The target was a tRNA-specific adenosine deaminase from Eubacteriales, possibly a single domain of it, with this sequence: MKTRTPGSRPEGAAVIIRETAQDIQRDTQKDMQMAIQKNTQTEECRNTMPDCPMDPGSDALTQKQKGEETRRRKWEKRMEQKRLASMAEEEGNRQRREADEKFMKEAIRQAHRAGNLGDVPIGCVIVREGKIIARGYNRRNADKSVLSHAEITSIRKACKQMGDWRLEDCTMYVTLEPCPMCAGAIVQARIPRVVIGCMNPKAGCAGSVLDMLHETGFNHQVDTEIGILEEECSRLLKDFFRKLRK

The starting binder was a nanobody of 126 residues: QVQLVESGGGLVQAGGSLRLSCAASGRTDTIGRIGWFRQAQGKEREFVATIRPKYGLPYYTNSVKGRFTISRDDATNTVYLQMNSLKPEDTAIYYCAAATDRYRIGPLRPSQVDYWGQGTQVTVSS

The site centred on the target strand from D223 to I226, with neighbouring loop residues such as M199, G207 and H214 and the helical residues R97 and E230. In the binder's CDR3, Y103 and I105 formed backbone hydrogen bonds with target I226 and T224, respectively. In CDR2, Y55 and L57 lay against target M199, and K54 formed a salt bridge with target E230.

All structures and binding outcomes here were computed predictions, and none was measured experimentally. Residues are numbered sequentially along each chain, not by an antibody scheme. Each candidate was made from, and compared with, the best design so far, called the parent.

## Candidate 1: Y103→M and V113→S

Both substitutions fell in CDR3. Y103 had rested against target R97, E225, G227 and I228, whereas V113 had no lasting contact. The candidate was predicted to bind far worse, and the parent was kept. The pose shifted, yet M103 retained the same partners and backbone hydrogen bond, and S113 stayed out of steady contact. The contacts did not explain the loss, and neither substitution could be blamed alone.

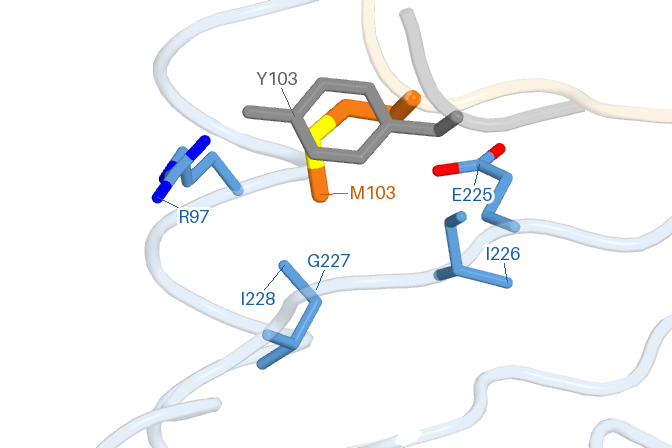
Y103→M, with the old side chain in gray, the new one in orange, and target R97 and E225 to I228 in blue. Only one of the repeated predictions is pictured each time, with dashes for its possible hydrogen bonds; only those that persist from model to model count as bonds in the text.

## Candidate 2: R102→S

Serine replaced a CDR3 arginine that had only grazed target I226. The modelled interface deteriorated sharply, and the substitution was dropped. The nanobody could no longer be placed reliably on the target. So slight a contact hardly accounted for this, although the arginine may have helped through its charge or by shaping the loop.

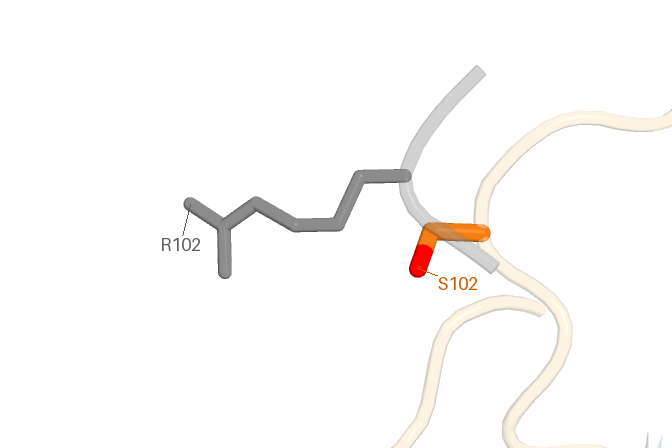
R102→S, with no target residue near enough to be drawn.

## Candidate 3: Y59→G and Y103→N

Two tyrosines were exchanged for smaller residues. Y59 in CDR2 had leaned on target H214, and Y103 on target R97, E225, G227 and I228. The result was expected to be a weaker binder and was not retained. In a different pose, G59 had no stable partner and N103 kept only its backbone bond to target I226. Lost side-chain packing was a plausible cause, though each position's share was unknown.

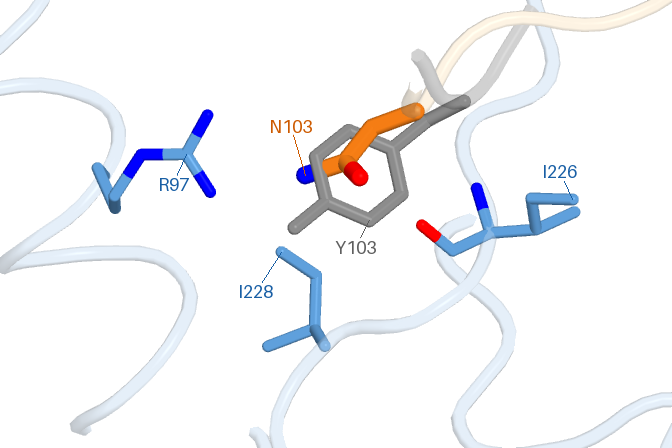
Y103→N near target R97, I226 and I228, with the old binder superimposed on the new pose.

## Candidate 4: L57→V and R102→M

L57 in CDR2 had touched target M199 and G207, while R102 had brushed target I226. Replacing both was predicted to weaken binding, so the parent stood. The binder adopted another pose, in which V57 reached only G207 and M102 made no persistent contact. Valine may have been too short to reach M199, but the loss of the arginine could also have mattered.

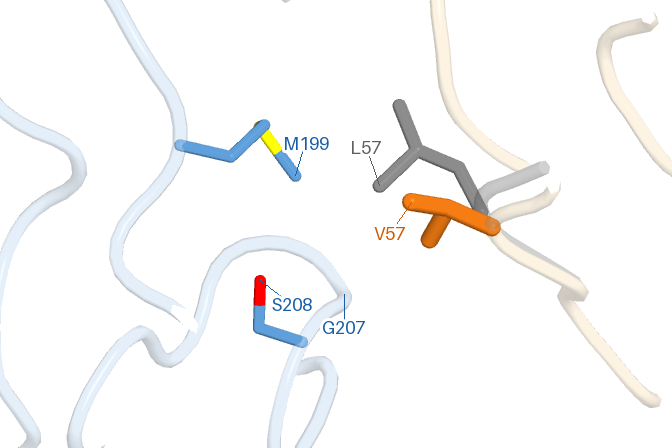
L57→V near target M199, G207 and S208, with the old binder overlaid on the new pose.

## Candidate 5: R104→K and G106→S

In CDR3, R104 had formed a salt bridge with target D223 and lain against E225, close to the like charge of target R18. G106 had only skimmed target H214. With both substituted, the nanobody was expected to be a much weaker binder and was set aside. No dependable pose emerged. Lysine preserves arginine's charge but not its hydrogen-bonding geometry, and serine restricts a backbone more than glycine does, so either might have disturbed the loop.

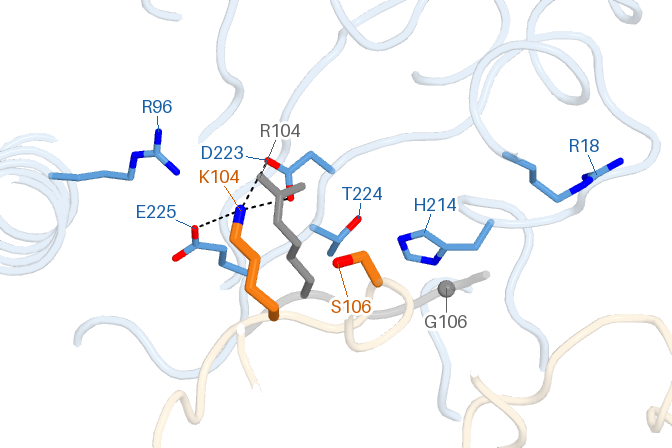
R104→K and G106→S, with target R18, R96, H214 and D223 to E225.

## Candidate 6: Y115→Q

Y115, at the end of CDR3, had made no regular contact with the target. Glutamine there was predicted to weaken binding greatly, and the parent was unchanged. The binder's placement became uncertain, leaving no contacts to interpret. An aromatic residue at the base of CDR3 often supports the loop, and that support may have been lost.

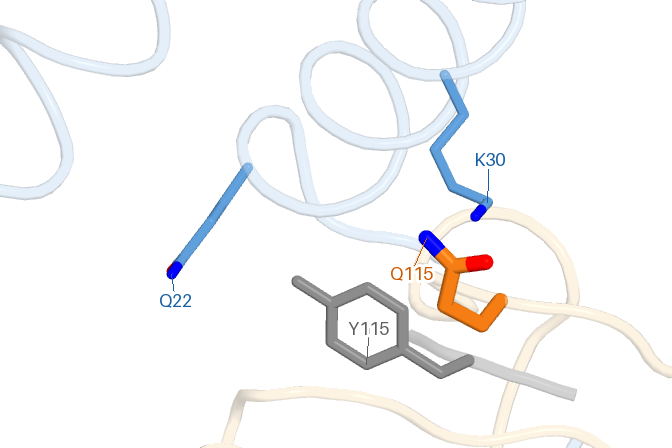
Y115→Q, with target Q22 and K30.

## Candidate 7: R52→V

R52 in CDR2 had rested on target I226. With valine in its place, the nanobody was predicted to bind better, and it became the new parent. V52 itself had no steady contact, but the pose was different. Removing a long, charged side chain from beside a hydrophobic target residue may have let the rest of the binder settle more favorably.

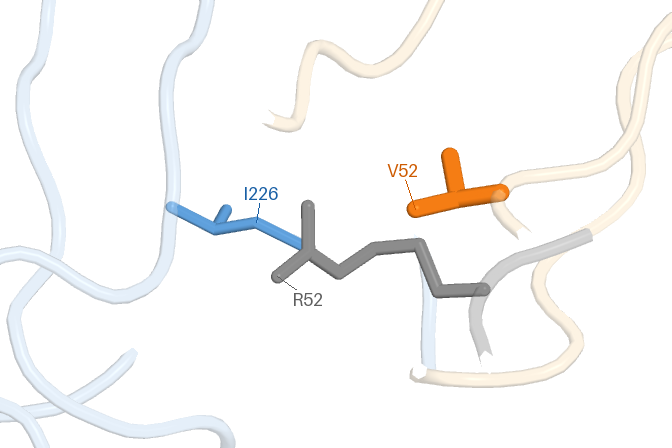
R52→V, with target I226.

## Candidate 8: R102→W and V113→Y

In the new parent, R102 formed salt bridges with target D100 and E225 and lay against R97 and E225, despite the nearby positive charges of target R97 and R193. V113 just reached target K30. With aromatic residues at both positions, the modelled interface deteriorated severely, and the candidate was discarded. The pose changed, W102 met target I226 and G227, and Y113 found no lasting partner. The lost salt bridges may have contributed, although arginine had been favored here even before they formed.

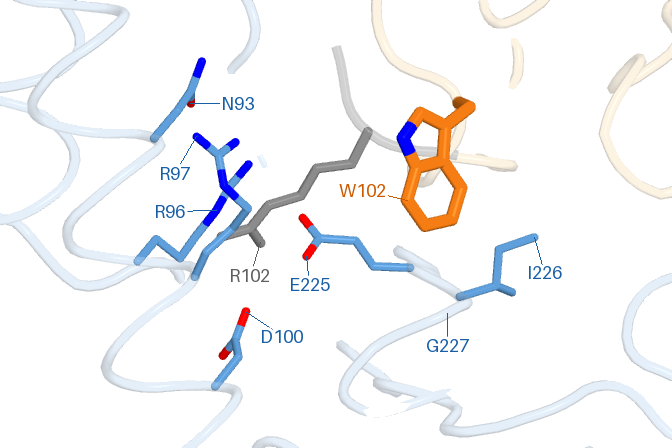
R102→W, with target residues including R97, D100, E225, I226 and G227.

## Candidate 9: P58→T and P110→L

Prolines were replaced in CDR2 and CDR3, neither having been in steady contact with the target. The pair of substitutions was predicted to strengthen binding and was carried forward with R52→V. T58 and L110 were likewise without stable partners, but the binder took up a different pose. Proline constrains the backbone, so its removal may have let one or both loops fit better. The two effects were not separated.

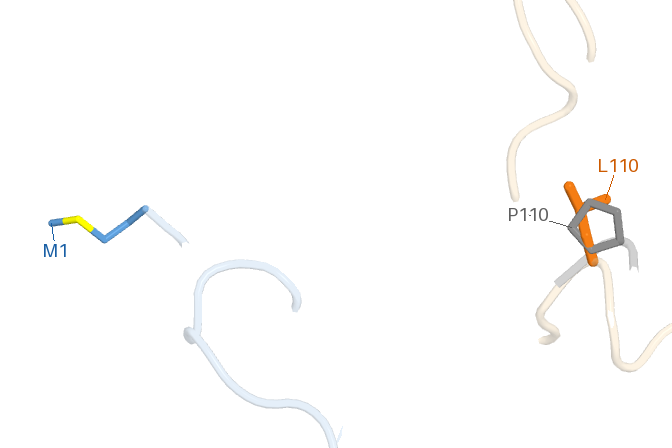
P110→L, with target M1.

## Candidate 10: I105→L

I105 in CDR3 had nestled against target T224 and I226, with a backbone hydrogen bond to T224. The leucine variant was predicted to bind worse and was not kept. L105 preserved those contacts, but the pose shifted and binder Y103 lost its packing against target E225. Isoleucine branches next to the backbone and favors extended conformations, which probably suited pairing with the target strand.

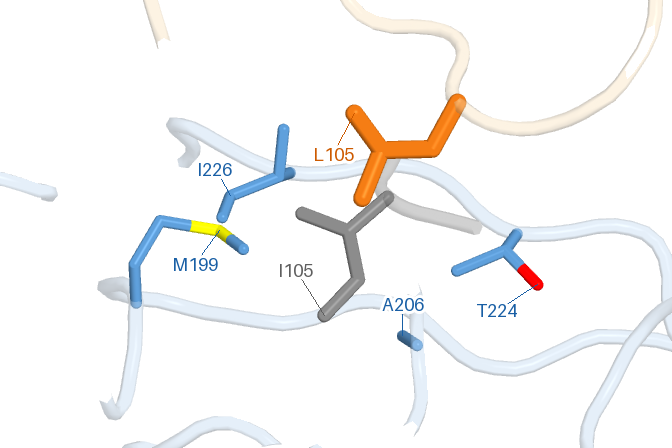
I105→L, with target M199, A206, T224 and I226.

## Candidate 11: L57→M

Methionine replaced the CDR2 leucine that lay against target M199 and G207. The modelled interface deteriorated, and leucine stayed. In a shifted pose, M57 touched only G207, and binder Y55 lost its packing against target E230. Binder Y59 traded contacts with target A206 and G207 for a hydrogen bond to D211 and packing against H214, while binder D101 gained a salt bridge with target R97. Valine had also lost M199, suggesting that leucine's shape mattered more than hydrophobicity alone.

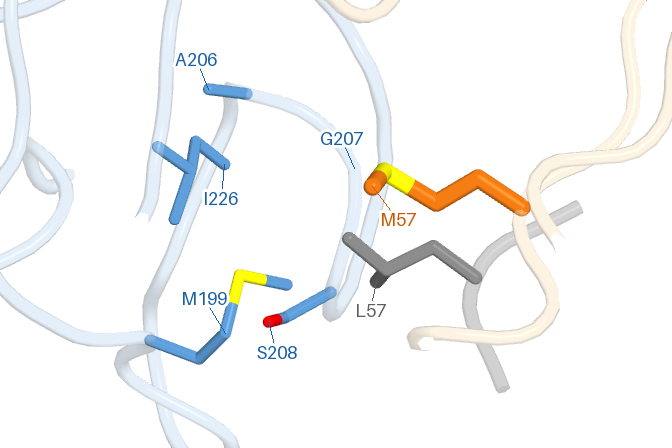
L57→M, with target M199, A206 to S208 and I226.

## Candidate 12: Y103→R

Y103, still lying against target R97, E225, G227 and I228, was now substituted alone. Predicted binding was essentially unchanged, and the parent was retained. In a different pose, R103 kept E225, I228 and the backbone bond to target I226. The ring therefore seemed dispensable in this parent, perhaps because arginine's long side chain supplied enough packing. This cautioned against blaming position 103 alone for candidates 1 and 3.

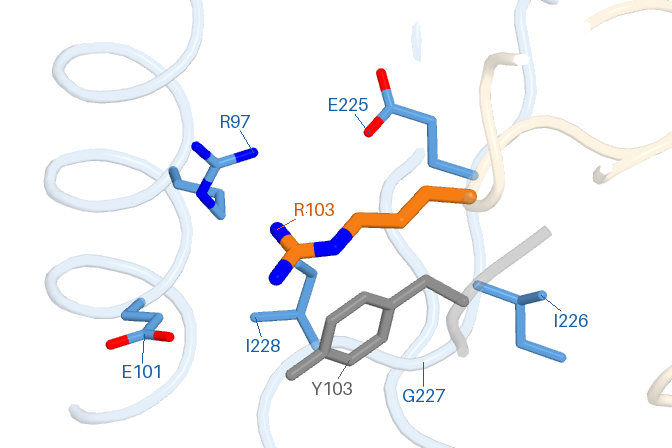
Y103→R, with target R97, E101 and E225 to I228.

## Candidate 13: S111→E

Glutamate replaced a CDR3 serine in marginal contact with target Q22. The candidate was expected to bind about as well as the parent and was not adopted. E111 made no consistent contact, and binder R104 came near the like charge of target R96. Position 111 was probably peripheral enough to tolerate the added charge.

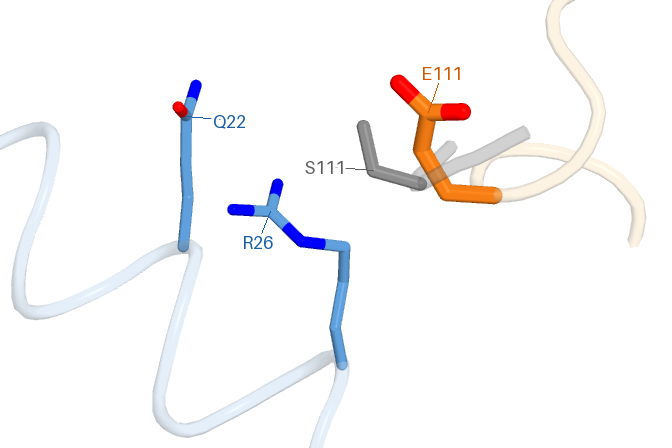
S111→E, with target Q22 and R26.

## Candidate 14: Y59→W and G106→M

In this parent, Y59 hydrogen-bonded to the backbone of target A206 and rested against G207 and D211, while G106 lightly touched target H214. Enlarging both was predicted to weaken binding substantially, and the parent remained. In the altered pose, W59 lay against target H214 and M106 against target D223. Tryptophan lacks tyrosine's hydroxyl, and position 106 may have needed glycine's small size or flexibility, but neither explanation was isolated.

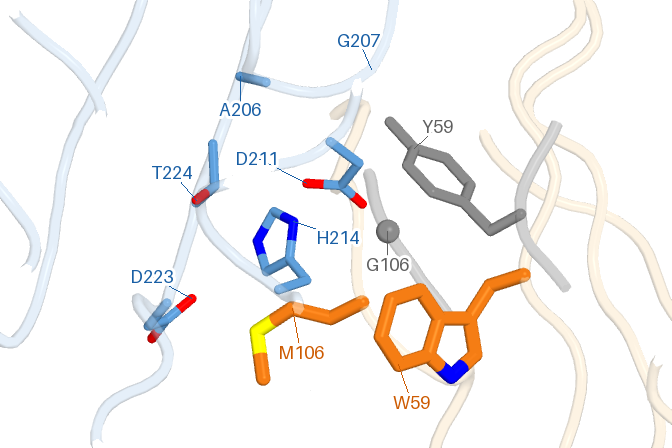
Y59→W and G106→M, with target A206, G207, D211, H214, D223 and T224.

## The resulting design

The best design was candidate 9, carrying R52→V, P58→T and P110→L. It was predicted to bind far better than the starting nanobody, and its interface was modelled with confidence.

Its sequence was: QVQLVESGGGLVQAGGSLRLSCAASGRTDTIGRIGWFRQAQGKEREFVATIVPKYGLTYYTNSVKGRFTISRDDATNTVYLQMNSLKPEDTAIYYCAAATDRYRIGPLRLSQVDYWGQGTQVTVSS

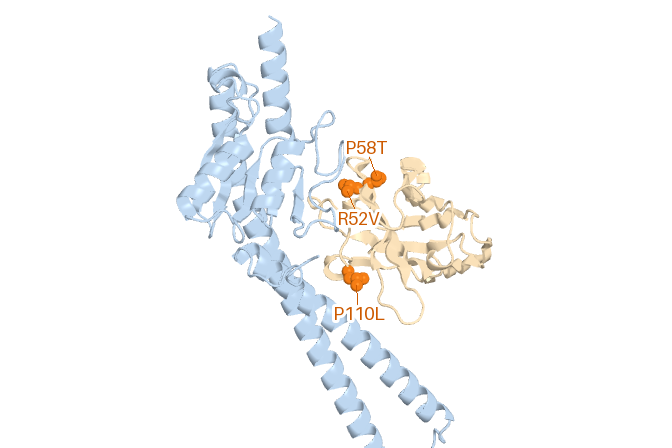
The whole final complex, with the target in pale blue, the binder in pale orange and the side chains that differ from the start as orange spheres.

The predictions favored a CDR3 paired with the target strand through the backbones of binder positions 103 and 105. Isoleucine was preferred to leucine at 105, while tyrosine or arginine served at 103. In CDR2, the favored design placed aromatic Y55 and branched, hydrophobic L57 against target M199, with Y59 hydrogen-bonding to target A206. Around this core, binder K54, K65, D101 and R109 formed salt bridges with target E230, E215, R96 and D223, respectively, although these binder residues and Y55 were never varied.

The predictions also favored valine over arginine at binder position 52 and the joint replacement of prolines 58 and 110, none of the new residues making steady contact. They argued against shortening R102 to serine, exchanging Y115 for glutamine or reshaping L57, and, less certainly because the substitutions were paired, against altering Y59, G106 or V113. For this target, residues that probably positioned the loops deserved as much care as those that touched it.